# Minibinder variants against a bacterial Tyr recombinase domain-containing protein

Target sequence: MDKRKYLTPYEVSKLLCGADKSRNPERNYCMILMAYRHGFRISELLSIKLSDIDMNARVIFINRLKNGFSVAHPCSEDEYDMLQKWLNIRRLIPESAFTNNVFISSSGRKISRTQAWKIIKKCGEIGGLSLHVHPHMLRHSCGYYLAGRGTDTRLIQDYLGHRNIRHTVLYTQSNFKRFEKLWTDDIMEIK

Starting binder sequence: MTILQLTKAIIYDSNNVKYATEKLEEVEASENGDPEQIASLKRYIKTLIKEIKKLAEALEKKL

Folding the sequences together gives this model.
Amino acid sequence: MDKRKYLTPYEVSKLLCGADKSRNPERNYCMILMAYRHGFRISELLSIKLSDIDMNARVIFINRLKNGFSVAHPCSEDEYDMLQKWLNIRRLIPESAFTNNVFISSSGRKISRTQAWKIIKKCGEIGGLSLHVHPHMLRHSCGYYLAGRGTDTRLIQDYLGHRNIRHTVLYTQSNFKRFEKLWTDDIMEIK
Amino acid sequence: MTILQLTKAIIYDSNNVKYATEKLEEVEASENGDPEQIASLKRYIKTLIKEIKKLAEALEKKL
Repeated sequence: MDKRKYLTPYEVSKLLCGADKSRNPERNYCMILMAYRHGFRISELLSIKLSDIDMNARVIFINRLKNGFSVAHPCSEDEYDMLQKWLNIRRLIPESAFTNNVFISSSGRKISRTQAWKIIKKCGEIGGLSLHVHPHMLRHSCGYYLAGRGTDTRLIQDYLGHRNIRHTVLYTQSNFKRFEKLWTDDIMEIK
Repeated sequence: MTILQLTKAIIYDSNNVKYATEKLEEVEASENGDPEQIASLKRYIKTLIKEIKKLAEALEKKL
């Protein structure tokens, strides 16, 4: 069993390549990309509504279910391009008119937690990842990436909707890259 | 588009107006409603209304 709880950016790219080759590529790609970029818990991802997304302002309003905080996140152009592709396909599903969930099955129903786990696991297999990928790893991958860039712990906490600072501290403790810039002096060149 | 396809598209957009209006009322009523989210919801609703008008005109021309 792989003890690592997150994916590197390269492994995320392989997961996305797997989604591109999956049965519902536009939907699955969007699910994975958004879960990674925004650090969604699986229940949060599956609860995204059409009205939570401002396509013109490129903003998503995230309702953090566990902590109750709502937060606005910016979305990148590539994310909105893929979302637009998925929404064009979603519109063609006959039952899609009767739900405002962004991520739906071919029958128009909200994707279940179990189905989302199966989808992400399969995309990892198709993408050639050697570890078993599950949805919570994408949220951890978001936290790890932000910590590795030296992002302030409080900002990461706010972005991910953490009430428990222990989770945010864990990302920073395991990321040695946050220390790389602490020492700028070359001790051998001190006069 | 057929008459039936236009009707279904109007239903699709109309239901999304309903969902967005419900969310708008919820956010406007909340003590900590985000003004940017309110503006976003209003823009979204206006976009859907414009599309409904376009679809309604196309449907009328086929009758």

All structures and effects on binding described here are computed predictions, not laboratory measurements.

## 1. R43L

Binder R43, in helix 2, forms a salt bridge with target D54. Replacing it with leucine is predicted to be very harmful. The candidate cannot be placed reliably on the target, probably because leucine offers the aspartate no opposing charge.

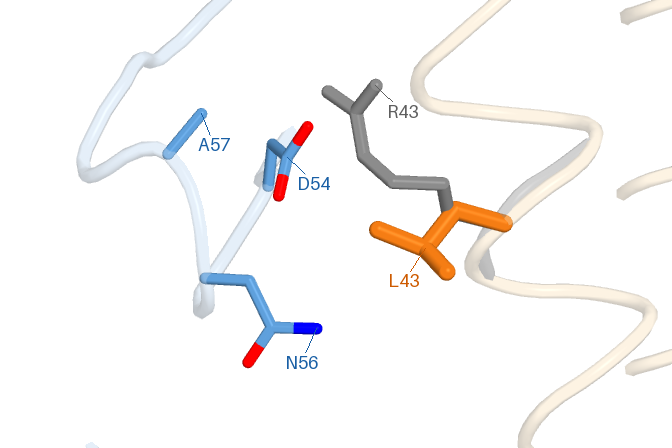
R43L overlaid on the working design's pose, with the old side chain gray, the new one orange and target D54, N56 and A57 blue. These views use one predicted model apiece and draw its polar contacts as dashes; the description keeps to bonds found in a majority of the models.

## 2. T47I

Further along binder helix 2, T47 only grazes target N56. With isoleucine here, predicted affinity is lower. No dependable binding arrangement emerges, and so faint an original contact does not explain the loss.

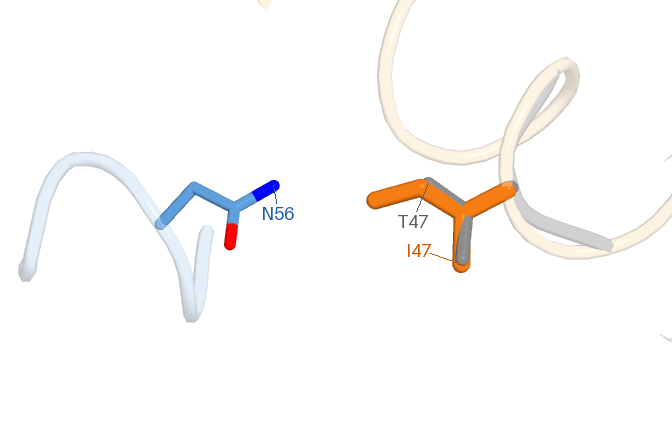
T47I near target N56, overlaid on the working design's pose.

## 3. L41T

L41 in binder helix 2 rests against target S51. Threonine is disfavored by the calculation, and the binder's placement becomes uncertain. A smaller, polar, beta-branched residue may fill the space poorly or weaken the helix.

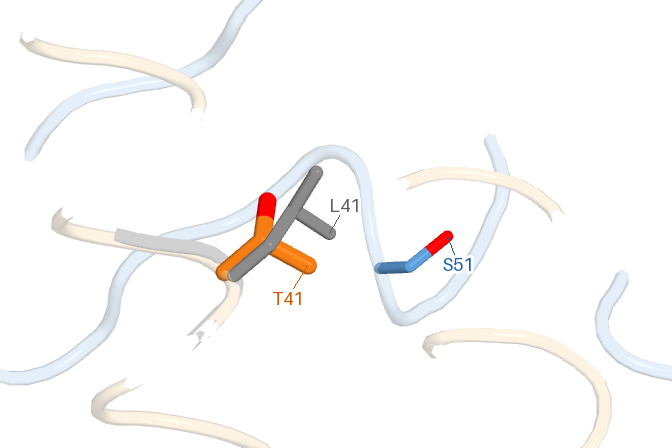
L41T near target S51, overlaid on the working design's pose.

## 4. N32Y+Y44Q

Binder loop residue N32 has no consistent target partner, while Y44 in helix 2 lies against target S51. The pair of edits is predicted to be helpful, and this candidate becomes the working design.

Y32 also lacks a consistent partner, but Q44 keeps the S51 contact and adds a hydrogen bond to its backbone. That bond may explain the gain, although neither edit is tested alone.

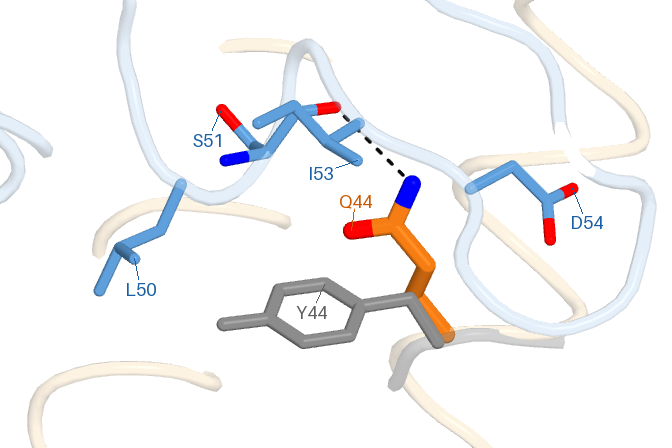
Y44Q with target L50, S51, I53 and D54.

## 5. E36M

E36, early in binder helix 2, brushes target F61. Methionine makes the design more likely to bind, by the model, and is carried forward. M36 settles against target strand residues V59 and F61, a hydrophobic patch that probably suits a flexible nonpolar chain better than a carboxylate.

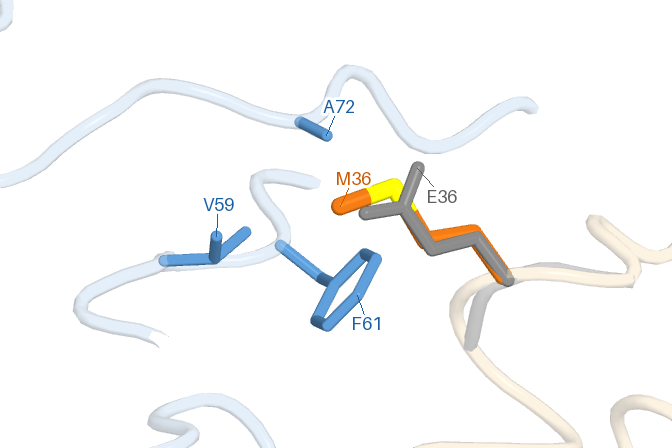
E36M with target V59, F61 and A72.

## 6. Y19W

Y19 in binder helix 1 lies along target loop residues F98, T99 and N100, hydrogen bonding to the backbone of F98 and T99. Predicted affinity is higher with tryptophan, which joins the working design.

W19 covers the same residues without those bonds, and binder L41 loses contact with target S51. The broader ring may make up for these losses by burying more surface.

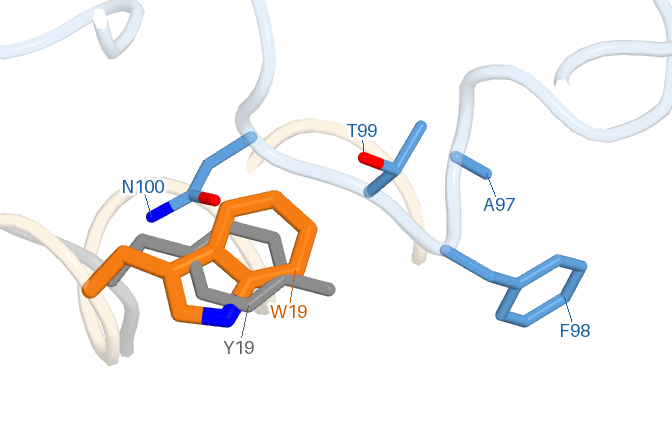
Y19W with target A97, F98, T99 and N100.

## 7. N15L

Binder N15, in helix 1, hydrogen bonds to the backbone of target A97. Leucine is strongly disfavored by the calculation.

L15 only skims A97, binder Y12 loses contact with target S96, and binder Q37 loses its hydrogen bond to target S70. Leucine's side chain cannot hydrogen bond, and the wider losses suggest that the asparagine helps position the whole binder.

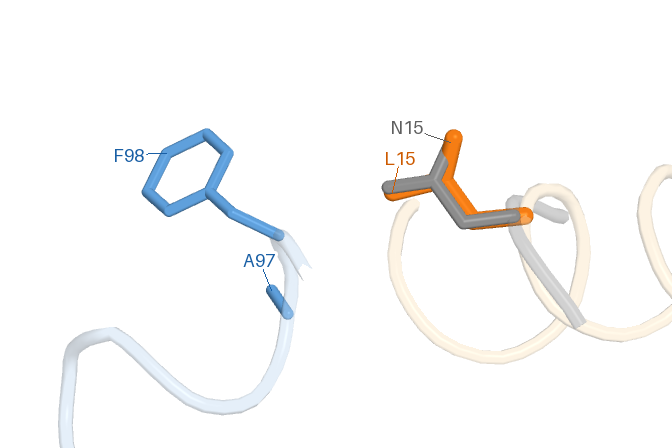
N15L with target A97 and F98.

## 8. Q37F

Q37 in binder helix 2 leans on target F61 and hydrogen bonds to target S70. Phenylalanine is predicted to be harmless but brings no gain, so Q37 stays. F37 contacts target D52 and F61, and its added packing may offset the missing hydrogen bond.

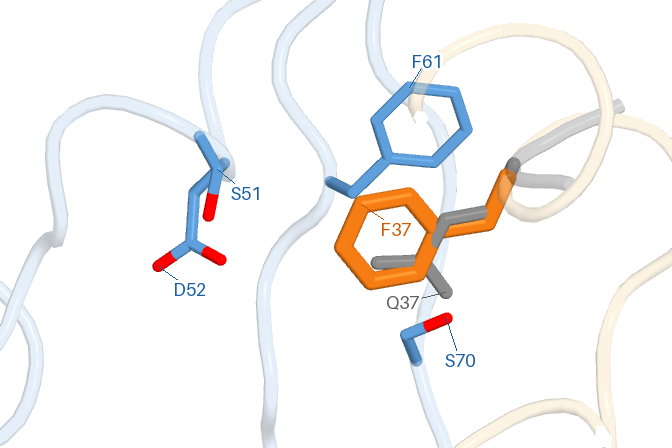
Q37F with target S51, D52, F61 and S70.

## 9. N15L+Q37N

Binder N15 bonds to the target's A97 backbone, and binder Q37 meets target F61 and S70. With both edited, predicted affinity is much lower.

L15 hardly reaches A97, the shorter N37 keeps F61 but not S70, and binder Y12 again loses target S96. N15L alone causes a large predicted loss, so this candidate says little about Q37N.

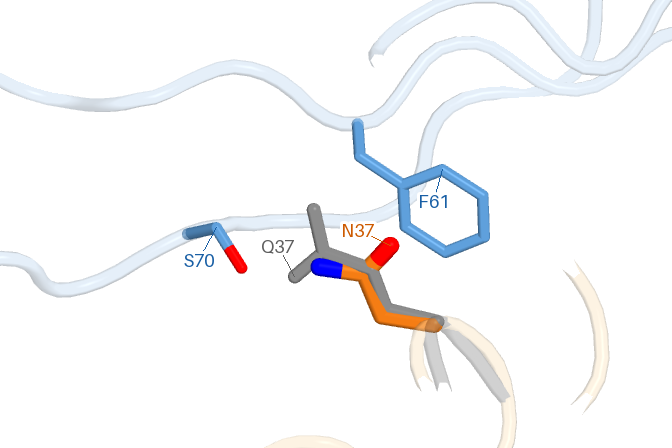
Q37N with target F61 and S70, the unedited binder superimposed on the candidate's pose.

## 10. S40K

S40 in binder helix 2 sits against target D54 and F61 and hydrogen bonds to D54. The lysine candidate is far less likely to bind, by the model.

K40 bonds to the backbone of target S51 and I53 and touches D54 without a salt bridge. Binder Q44 loses its hold on S51, which binder K23 now contacts. Lysine seems too long for this site, displacing Q44 while giving up serine's bond.

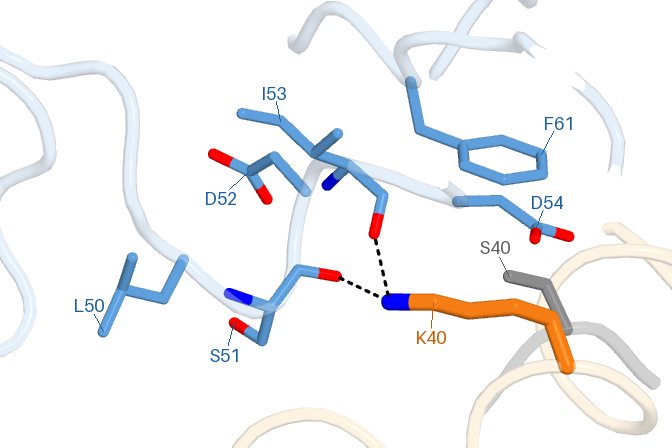
S40K with target L50, S51, D52, I53, D54 and F61.

## 11. D34L

Binder loop residue D34 makes only glancing contact with target F61 and A72. Leucine is favored by the calculation and enters the working design. L34 nestles against target S70, V71 and T172, probably because a nonpolar side chain is easier to bury there than a charged one.

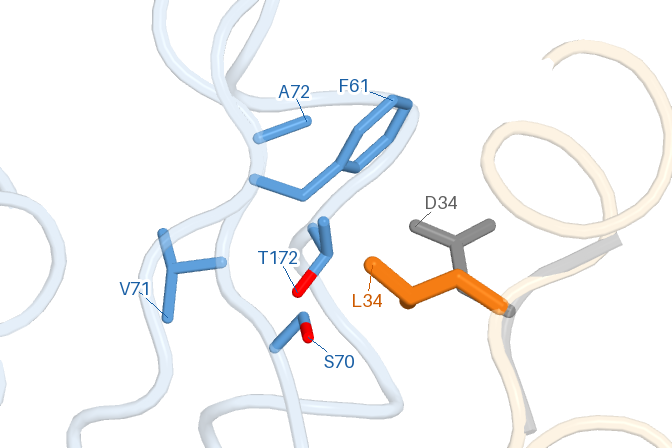
D34L with target F61, S70, V71, A72 and T172, the unedited binder superimposed on the candidate's pose.

## 12. P35H

P35, at the start of binder helix 2, has no lasting contact with the target. Histidine is predicted to be very harmful and leaves the complex poorly defined. Contacts do not explain this; proline's rigidity may set the shape of the turn into the helix.

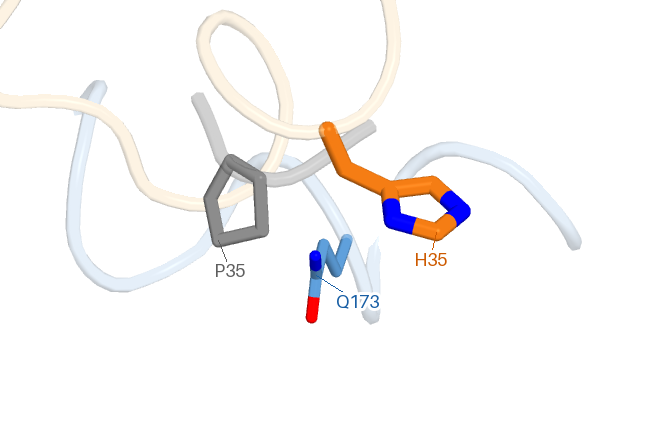
P35H near target Q173, overlaid on the working design's pose.

## 13. Y32K

In the working design, loop residue Y32 now rests on target F69 and V169. Predicted affinity is about the same with lysine, and Y32 is retained. K32 touches F69 but not V169, suggesting that neither the aromatic ring nor the V169 contact is essential.

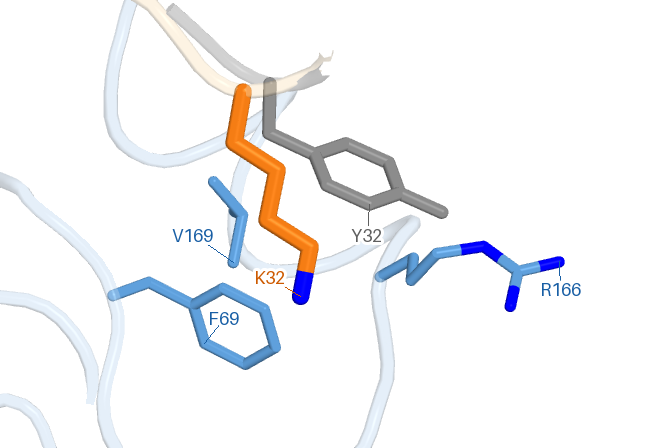
Y32K with target F69, R166 and V169.

## 14. K23G+Y32F

K23 in binder helix 1 lightly contacts target S51, D52 and N63, while binder Y32 lies against target F69 and V169. The calculation strongly disfavors this pair of edits and finds no reliable placement.

Glycine may destabilize helix 1. The tolerance of lysine at position 32 also points toward K23G, but the two effects are not separated.

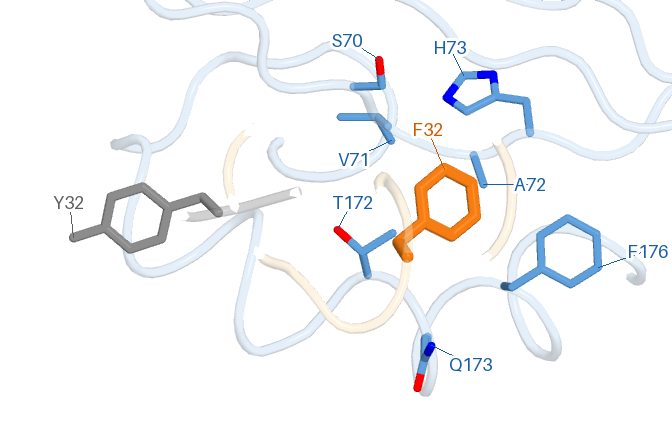
Y32F near target S70, V71, A72, H73, T172, Q173 and F176, overlaid on the working design's pose.

## 15. Q37K

Binder Q37 touches target F61 and hydrogen bonds to target S70. With lysine, the design is less likely to bind, by the model.

K37 keeps F61 and trades the S70 bond for a salt bridge with target D52, while binder Y32 loses target F69. Since phenylalanine drops the S70 bond without penalty, the cost may come from partly burying a charge or shifting the binder's loop.

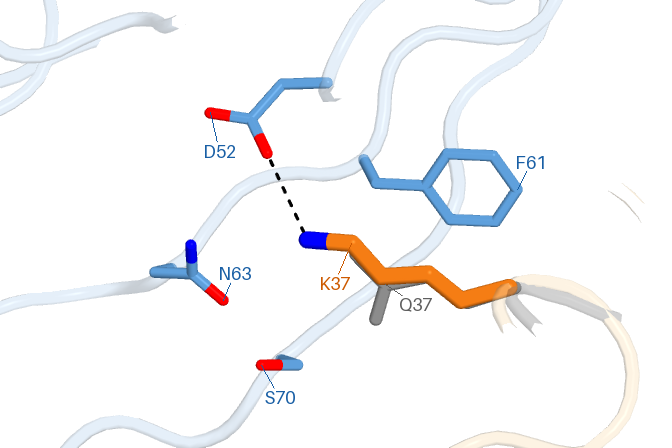
Q37K with target D52, F61, N63 and S70.

## 16. S40G+Q44N

In binder helix 2, S40 hydrogen bonds to target D54, and Q44 to the target's S51 backbone. Shortening both is predicted to be harmful.

G40 scarcely meets D54, N44 has no stable partner, and binder L34 loses target S70 and V71. Binder K23 gains contact with S51 and a salt bridge to target D52. Lost hydrogen bonds or a looser helix could be responsible, and neither edit can be singled out.

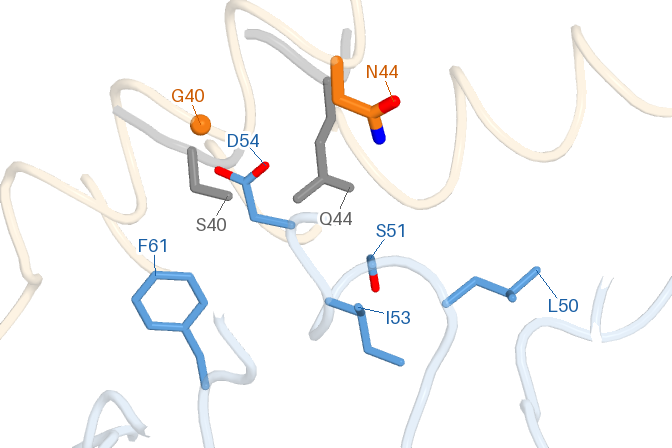
S40G+Q44N with target L50, S51, I53, D54 and F61.

## 17. W19N

W19 in binder helix 1 spans target F98, T99 and N100. Predicted affinity is lower with asparagine. N19 reaches only N100, and binder Y32 loses target F69. The small amide probably covers too little of the target loop.

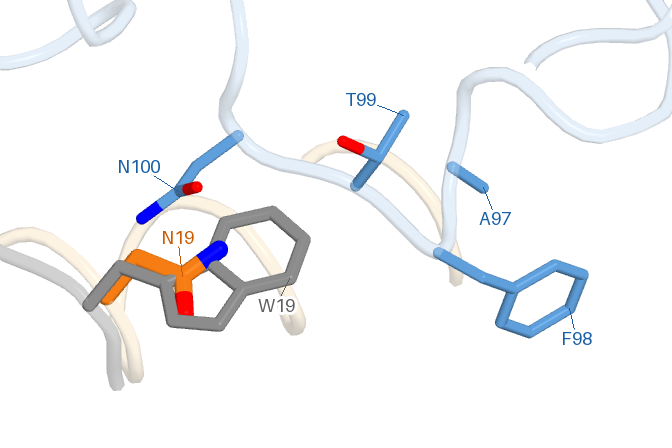
W19N with target A97, F98, T99 and N100.

## The final design and what the predictions favor

The best design overall is candidate 11, carrying Y19W+N32Y+D34L+E36M+Y44Q. Its predicted affinity is much higher than the starting binder's, and its interface is modelled with confidence.

Final binder sequence: MTILQLTKAIIYDSNNVKWATEKLEEVEASEYGLPMQIASLKRQIKTLIKEIKKLAEALEKKL

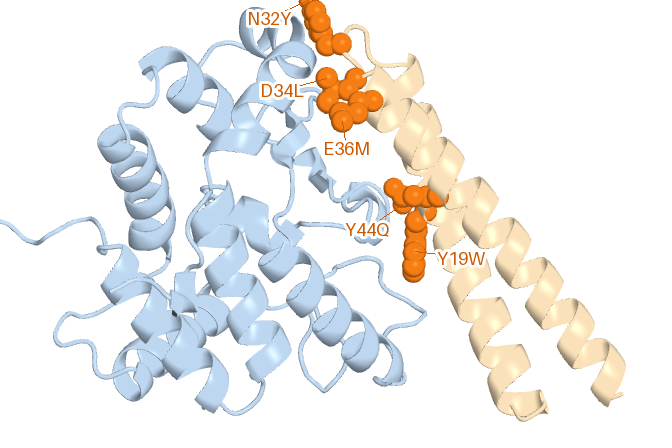
The final complex, with the target pale blue, the binder pale orange and side chains that differ from the start as orange spheres.

On binder helix 1, the predictions favor a large aromatic at 19 against target F98 to N100, and asparagine at 15 bonding to the target's A97 backbone. Binder Y12 hydrogen bonds to target R90 and binder D13 pairs with target R91, though neither is varied.

Around the binder's loop, they favor nonpolar side chains over acidic ones: L34 against target S70, V71 and T172, and M36 against target V59, F61 and F176. Binder position 32 accepts tyrosine or lysine, and 37 accepts glutamine or phenylalanine. Further along helix 2, they favor polar partners, with a small S40 and a positive R43 engaging target D54, and Q44 reaching the target's S51 backbone.

The predictions argue against leucine at binder positions 15 or 43, a small residue at 19, and lysine at 37 or 40 despite its new polar contacts. They also favor keeping binder P35, L41 and T47, which touch the target little in the final design, and suggest caution with glycine in either helix, although it appears only in paired edits.